Scientist: The target is a G5 domain-containing protein from the Patescibacteria group, possibly just one domain of it, and the binder is an 88-residue minibinder.

Target: MNGILIAPNEEFSLLEALGSVDGEHGYKQELVIKGDRTIPEYGGGLCQIGTTTFRAALRSGLPITQRRNHSYRVVYYEPAGMDATIYNPSPDMRFVNDTGYYILFTTRIEGDDLIFEFYGTKDGREVKIDPDPPAIYNVTSSGEPRYIETDELAPGVKKKVESSHKGADTYFKYTVTYPNGEVKEQDFYSHYVAWPEVWLIGRQPTTTPEVITDDNQNSPPL

Starting binder: GKYEELKKLLSEKGYKKVLEDFEKLKKAYGNAEMEILQIDADEPNNVIHLKLILYSPEEKKYYVAYVDIYKKKGTDEVIVKVIKISSQ

This is the structural model for those sequences.
């Protein structure tokens, strides 16, 4: 496994770096739509490489040029608003090395984990994240459960197929003060999706006034 | 309906690409029947979040799928990403 040097003024791309490291020992993050029926597990065992990279770049005071939050709030990515997801070819996690020194990006495998690290020269810049943790607002309810009728269940029988999830927006300002006194700021907004519980419910027979009678509608359920 | 709502959020080329990828997804899941349950347009981030339900008549099984449509800034190109899909 080889390290990657990020030259002064170079834009770093996490997706490009992962391609040069070789994905044989990478993590599964996504089901591809190419006829392969691999279904990813969410919420457990996934590598957080995008989030770790984003937070490392923030702590280093580097300009962020591309970042996307995950669609959902999950405990593994707390605090909300400071996560980042990647998916080839987009979204990516990108920053610029504006330090005037090389930054070394390395990766290694420990058991089933892919670990990556940035090494570089500190140049005395200062970082402020405000608010820290990010402000949370526009918290939205998941609303009422959704019911989908199916013939695969007996009439009236219910089966929950998805739990609910609240939505939220987040915000923080990222301020970097350079040793020469220059100040640069970036605003980070994140949107996390709300959705309701989803249930299947066994379709009730149509009680057509029909009219169509097959004996009567008062028969015990079969 | 929901397809008309989705169409309004995309260019004509982008919408066509999404429908093509939906057909691939349906084929991968037993020629599933698909319904859009929810659309959440995240305009600041140029992404549309979708929640779908698929019914595979071959398997007699439902799937719930979360799909993001990433819109490439400055173009009509889109990327359809299946974030999660759960069988029932």
């Amino acid at each position: 496994m080889n390290g990657i040097l990020i030259a002064p003024n170079e834009e770093f791309s996490l997706l490009e770096a992962l391609g040069s490291v070789d994905g044989e020992h990478g993590y599964k993050q996504e089901l591809v739509i190419k006829g392969d029926r691999t279904i990813p597990e969410y919420g457990g065992g996934l590598c957080q490489i995008g989030t770790t990279t984003f937070r490392a770049a923030l702590r280093s005071g580097l300009p962020i040029t591309q970042r996307r939050n995950h669609s959902y709030r999950v405990v593994y990515y707390e605090p909300a608003g400071m996560d980042a997801t990647i998916y080839n070819p987009s979204p990516d996690m990108r920053f610029v090395n504006d330090t005037g020194y090389y930054i070394l990006f390395t990766t290694r495998i420990e058991g089933d984990d892919l670990i990556f690290e940035f090494y570089g020269t500190k140049d005395g810049r200062e970082v402020k994240i405000d608010p820290d943790p990010p402000a949370i607002y526009n918290v939205t309810s998941s609303g009422e459960p959704r019911y989908i009728e199916t013939d695969e269940l007996a009439p009236g029988v219910k089966k929950k197929v998805e739990s609910s999830h609240k939505g939220a927006d987040t915000y923080f300002k990222y301020t970097v003060t350079y040793p020469n006194g220059e100040v640069k700021e970036q605003d980070f907004y994140s949107h996390y999706v709300a959705w309701p519980e989803v249930w299947l419910i066994g379709r009730q027979p149509t009680t057509t006034p029909e009219v169509i009678t097959d004996d009567n509608q008062n028969s015990p359920p079969l | 309906g929901k397809y008309e709502e989705l169409k309004k959020l995309l260019s004509e080329k982008g919408y066509k690409k999404v429908l093509e990828d939906f057909e691939k997804l349906k084929k991968a899941y037993g020629n599933a029947e698909m319904e859009i349950l929810q659309i959440d347009a995240d305009e600041p981030n140029n992404v549309i979040h979708l929640k779908l339900i698929l019914y595979s008549p071959e398997e007699k099984k439902y799937y719930v799928a979360y799909v993001d449509i990433y819109k490439k800034k400055g173009t009509d190109e889109v990327i359809v990403k299946v974030i999660k899909i759960s069988s029932q």

What is the site like?

Colleague: It spans strands and loops, mixing aromatic and aliphatic side chains with charged ones. All structures and binding outcomes here are computed, not measured.

Scientist: Does the binder edit N45D make it stick better?

Colleague: No, predicted binding is worse, so the start remains the current lead. The edit adds negative charge to a loop, but neither design has a reliable pose, so contacts can't explain the loss.

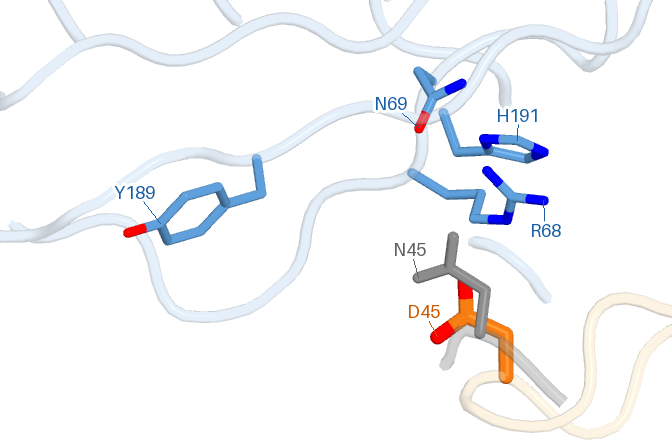
N45D near target R68, N69 and H191, with the old side chain gray, the new one orange and target residues blue. Throughout, dashed lines are the polar contacts of just the one model drawn; the text counts only contacts that most of the models share.

Scientist: Is K51H an improvement or a regression?

Colleague: A predicted improvement, and it becomes the current lead. A credible pose appears, with H51 on the binder's second strand resting against target W195. A ring probably suits tryptophan better than a flexible, charged lysine does.

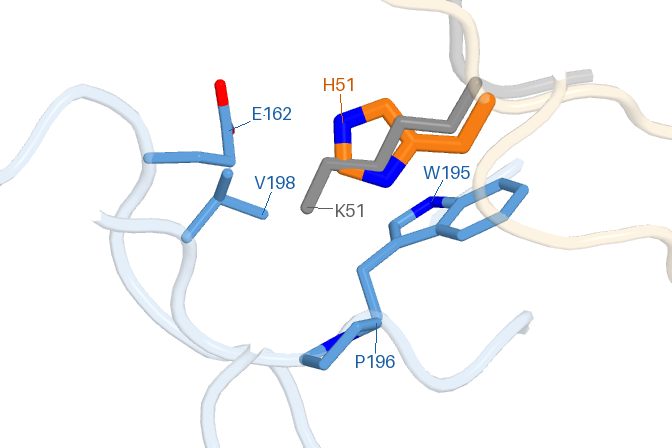
K51H near target W195, P196 and V198.

Scientist: Does K81H do anything to binding?

Colleague: Yes, it strengthens predicted binding and is kept. Both residues, on the fourth strand, lie against target Y87, though the compact ring may fit better. Binder L37 also gains contact with target R146.

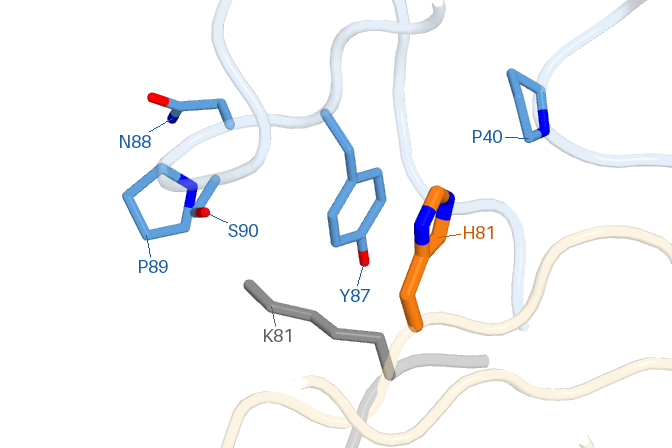
K81H near target Y87, P89 and S90.

Scientist: What verdict would you give Y29M?

Colleague: Unfavourable; modelled binding goes down. This loop tyrosine leans on target K34 and hydrogen-bonds to the G35 backbone, whereas methionine only grazes G35. Binder V64 also loses target V161.

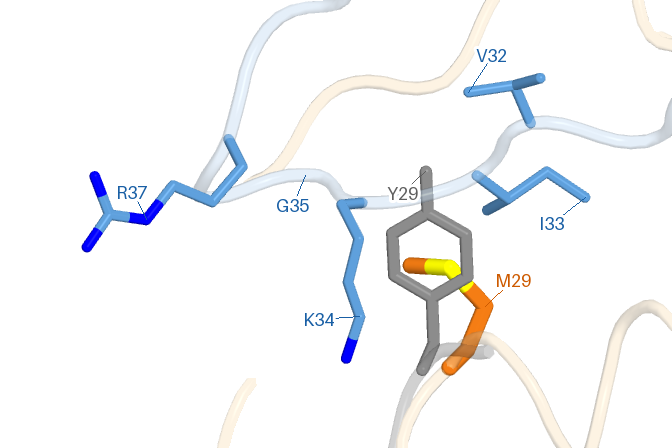
Y29M near target K34, G35 and R37.

Scientist: Say what L37Y does to the interaction.

Colleague: It is predicted to loosen it greatly. On the first strand, L37 nestles against target R146, I148 and V198, with a backbone hydrogen bond to R146. Tyrosine keeps only the R146 packing, and binder H49 loses target W195. The ring seems too bulky here.

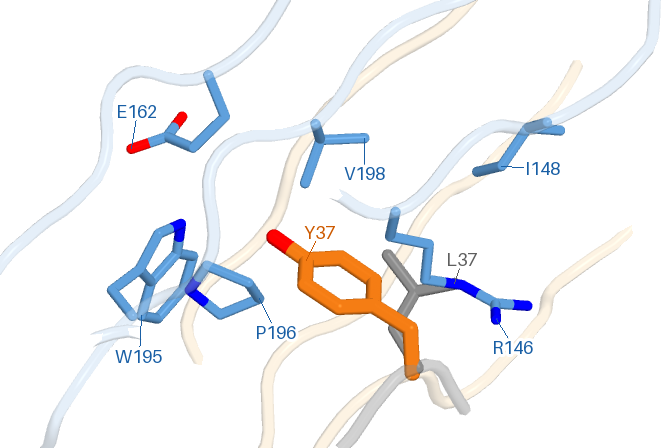
L37Y near target R146, I148 and V198.

Scientist: Does L37E make the binder stick better?

Colleague: No, predicted binding is worse. Glutamate forms a salt bridge with target R146 but gives up the backbone bond, I148 and V198, while contacts elsewhere rearrange. Charge pairing apparently can't replace leucine's hydrophobic fit.

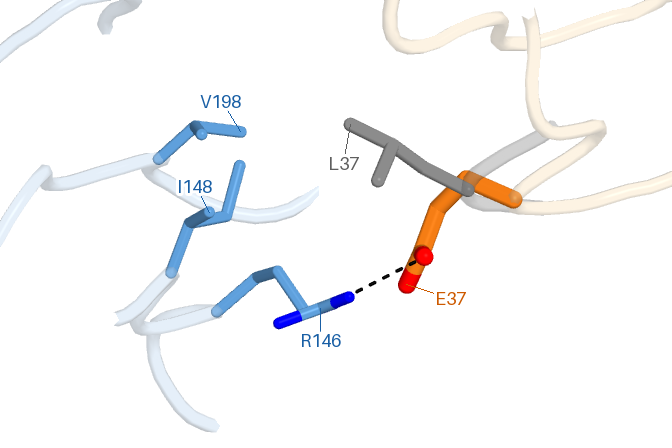
L37E near target R146, I148 and V198.

Scientist: Is M34L an improvement or a regression?

Colleague: Neither; it is predicted to perform on par and isn't kept. Neither side chain at this first-strand position steadily touches the target. Binder E35 loses its salt bridge to target R146 at no evident cost.

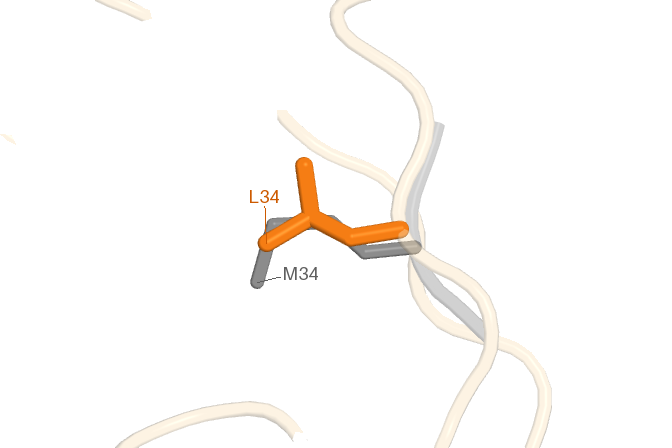
M34L, with no target residue close enough to draw.

Scientist: Does A28E/Y62R do anything to binding?

Colleague: Yes, it weakens predicted binding sharply. In the second helix, A28 brushes target K34, while glutamate finds no steady partner. On the third strand, arginine keeps Y62's contacts with target T150 and L200 and adds a hydrogen bond to the E149 backbone. Binder H49 loses target W195 and V47 gains target R68. This variant can't apportion the loss between its edits.

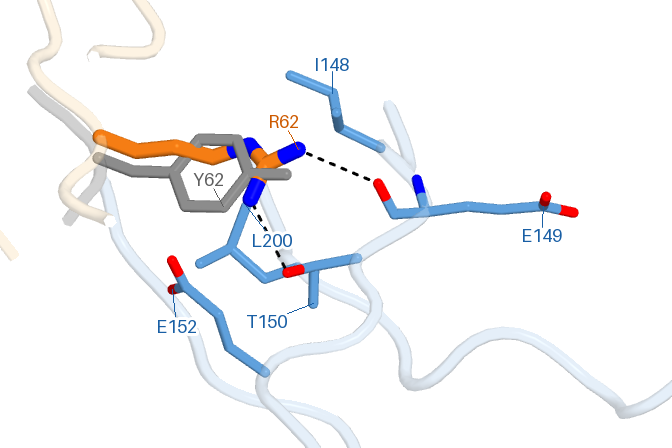
Y62R, from A28E/Y62R, near target E149, T150 and L200.

Scientist: What verdict would you give H81N?

Colleague: Neutral; computed binding is flat, and H81 stays. Asparagine still meets target Y87 and adds a hydrogen bond to the S90 backbone, so a ring seems optional.

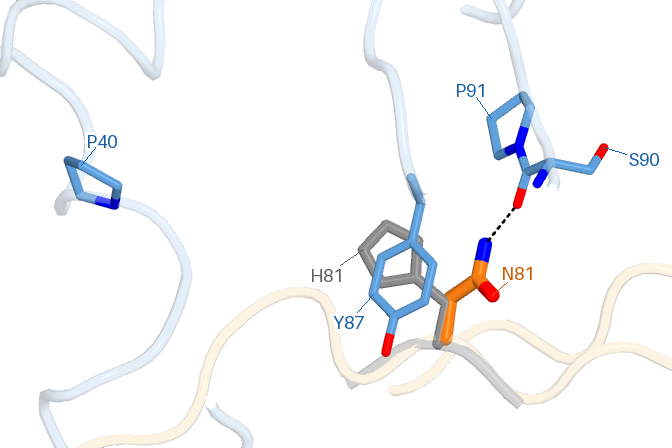
H81N near target Y87, S90 and P91.

Scientist: Say what H51L does to the interaction.

Colleague: It tightens it in the model, giving a new current lead. Histidine touches target W195, while leucine covers P196 too, probably a better match for these nonpolar rings. Binder Q38 gains a hydrogen bond to target R146, although E35 and L37 lose side-chain contacts there and Q88 loses its backbone bond to target K159.

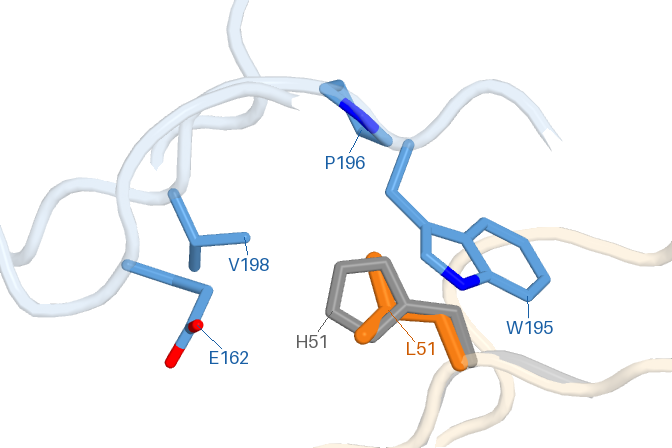
H51L near target W195, P196 and V198.

Scientist: Does Y62R alone make the binder stick better?

Colleague: No, predicted binding is far worse. Tyrosine hydrogen-bonds to target T150 and lies across T150 and L200. Arginine keeps L200 and reaches I148 and the E149 backbone, but loses T150 and approaches the like-charged R203 as the pose shifts. Both R62 variants fare badly, suggesting this patch prefers an uncharged ring.

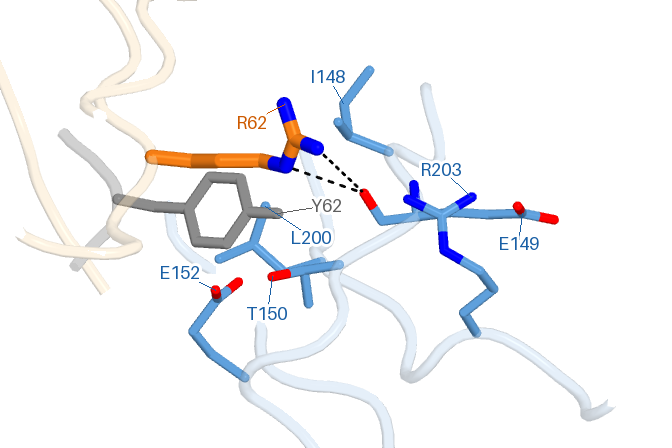
Y62R near target T150, L200 and R203.

Scientist: Is L50A an improvement or a regression?

Colleague: Neither; predicted binding is on par, so L50 stays. Both residues only skim target W195 from the second strand, leaving little contact to lose. The pose shifts, and binder S86 gains a hydrogen bond to target E162.

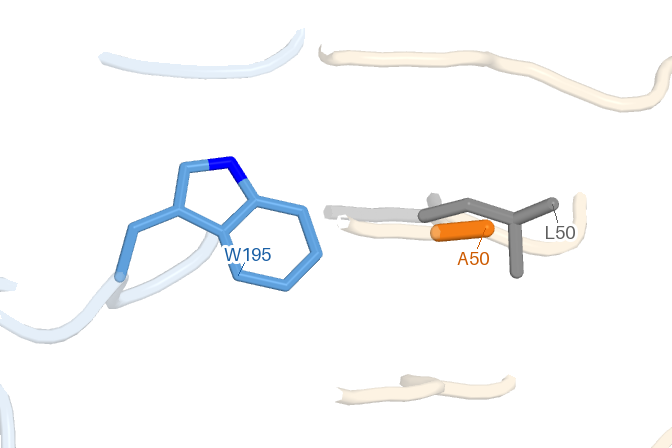
L50A near target W195.

Scientist: Does V82P/I83E do anything to binding?

Colleague: Yes, it strengthens predicted binding, and both edits join the current lead. The original fourth-strand residues hardly reach the target. Now P82 sits against target Y87, while E83 meets target H70 and S71, hydrogen-bonding to both the side chain and backbone of S71. These gains seem to outweigh binder D42 losing target H191 and N45 losing target R68, though neither edit can be credited alone.

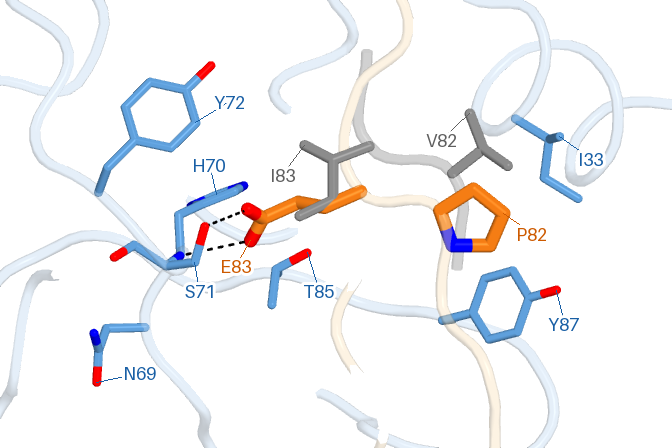
V82P/I83E near target H70, S71 and Y87.

Scientist: What verdict would you give Y29F?

Colleague: Neutral; predicted binding is flat, and tyrosine stays. In the current lead Y29 rests on target R37, while phenylalanine just brushes R37 and P40. Given the methionine result, the ring may matter more than the hydroxyl, although the contacts differ between those leads.

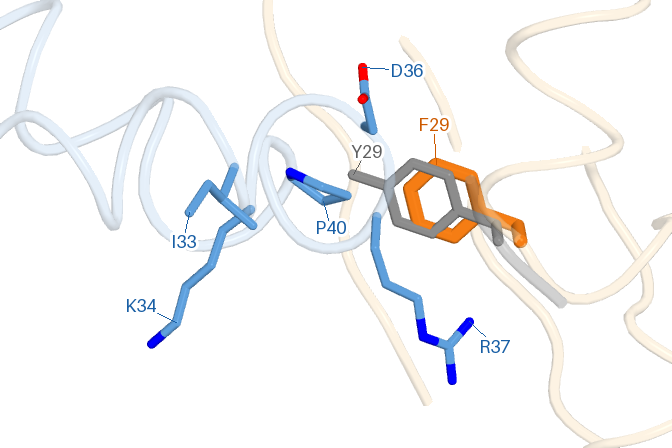
Y29F near target K34, R37 and P40.

Scientist: Say what I85L does to the interaction.

Colleague: Nothing notable; the modelled interaction holds, and I85 stays. Neither isomer makes lasting target contact from the fourth strand. New links from binder Y66 to target H165 and binder K84 to target E162 bring no clear benefit.

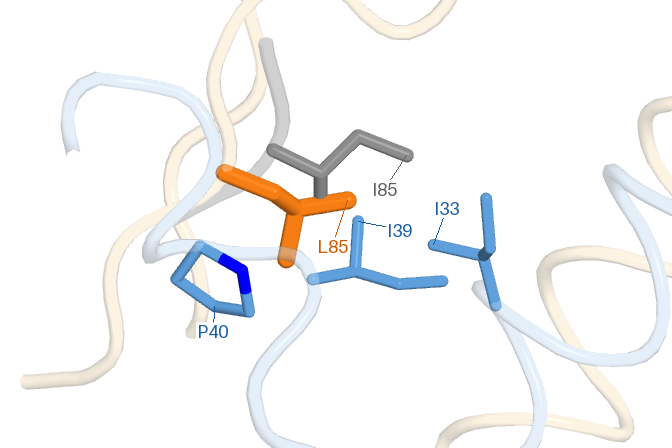
I85L near target I33, I39 and P40.

Scientist: Does H81L make the binder stick better?

Colleague: No, predicted binding is worse. Histidine now contacts target T85 and Y87. Leucine keeps only Y87, and binder I79 loses its hold on that tyrosine. With asparagine tolerated and lysine poorer, this position seems to prefer a compact polar residue.

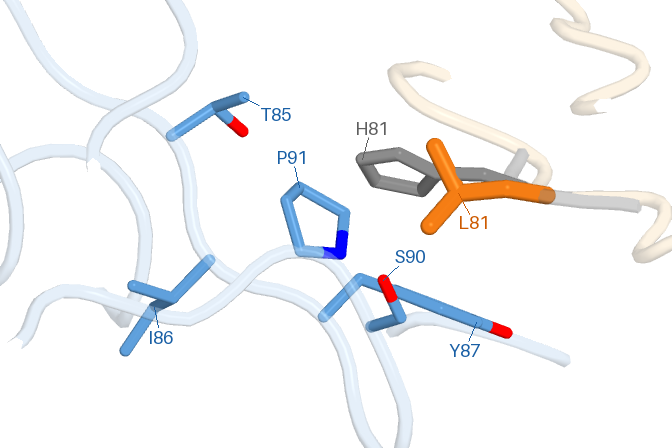
H81L near target T85, Y87 and S90.

Scientist: Is Y66F an improvement or a regression?

Colleague: Neither; it is predicted to match the current lead and isn't adopted. The third-strand ring still lies against target Y72, E162 and W195. The hydroxyl's bond to E162 disappears, so it appears dispensable.

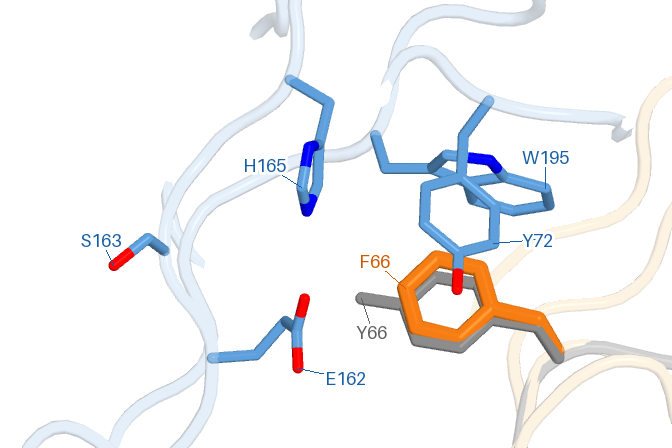
Y66F near target Y72, E162 and W195.

Scientist: Does Y66F/Q88N do anything to binding?

Colleague: Not really; it is predicted to be neutral and isn't kept. F66 again lacks the hydrogen bond to target E162, and now also touches H165. At the binder's tip, asparagine loses glutamine's bond to the target V161 backbone but keeps the V161 packing and the backbone bond to K159. Binder K84 and S86 gain polar contacts with E162, perhaps compensating.

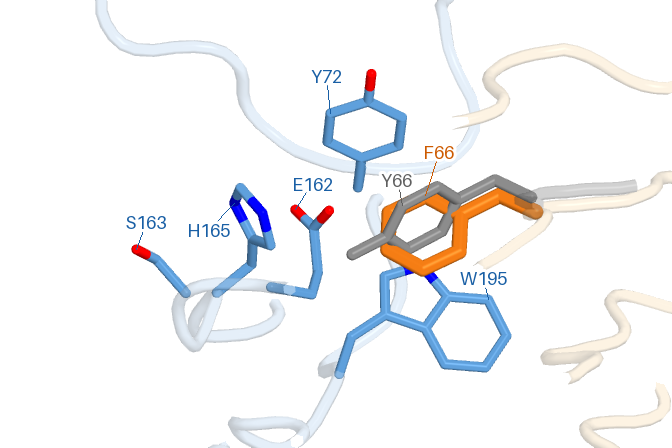
Y66F, from Y66F/Q88N, near target Y72, E162 and H165.

Scientist: Which design is best overall?

Colleague: The one carrying K51L/K81H/V82P/I83E. Its predicted binding is far better than the start's, and its modelled interface is confident.

Final binder: GKYEELKKLLSEKGYKKVLEDFEKLKKAYGNAEMEILQIDADEPNNVIHLLLILYSPEEKKYYVAYVDIYKKKGTDEVIVHPEKISSQ

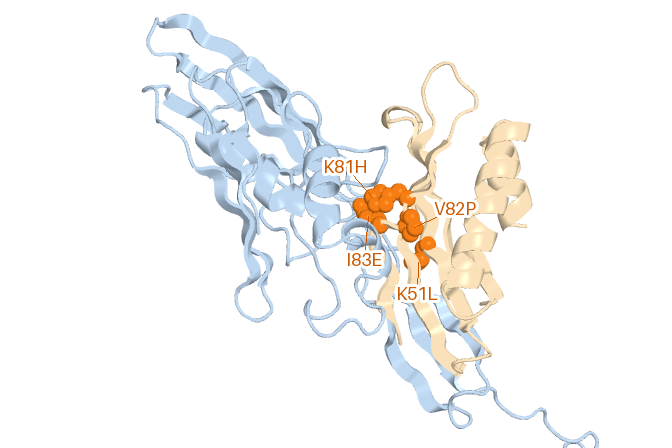
The final complex, with the target pale blue, the binder pale orange and side chains that differ from the start as orange spheres.

Scientist: What does this target want from a binder?

Colleague: The predictions favour a binder that presents strands, with leucine at 37 against target I148 and V198, and leucine at 51 on target W195 and P196. They favour tyrosine at 62 over target T150 and L200, and tolerate either tyrosine or phenylalanine at 66, among target Y72, E162 and W195, and at 29, by target R37.

On the fourth strand, they favour a compact polar residue at 81 beside target Y87, along with the P82/E83 pair reaching Y87, H70 and S71. The edits tried at binder positions 34, 50 and 85, which have little or no target contact, change little.

The predictions argue against tyrosine or glutamate at 37, arginine at 62, methionine at 29, lysine at 51, and lysine or leucine at 81. An added salt bridge or hydrogen bond is not expected to help when it costs well-fitted packing.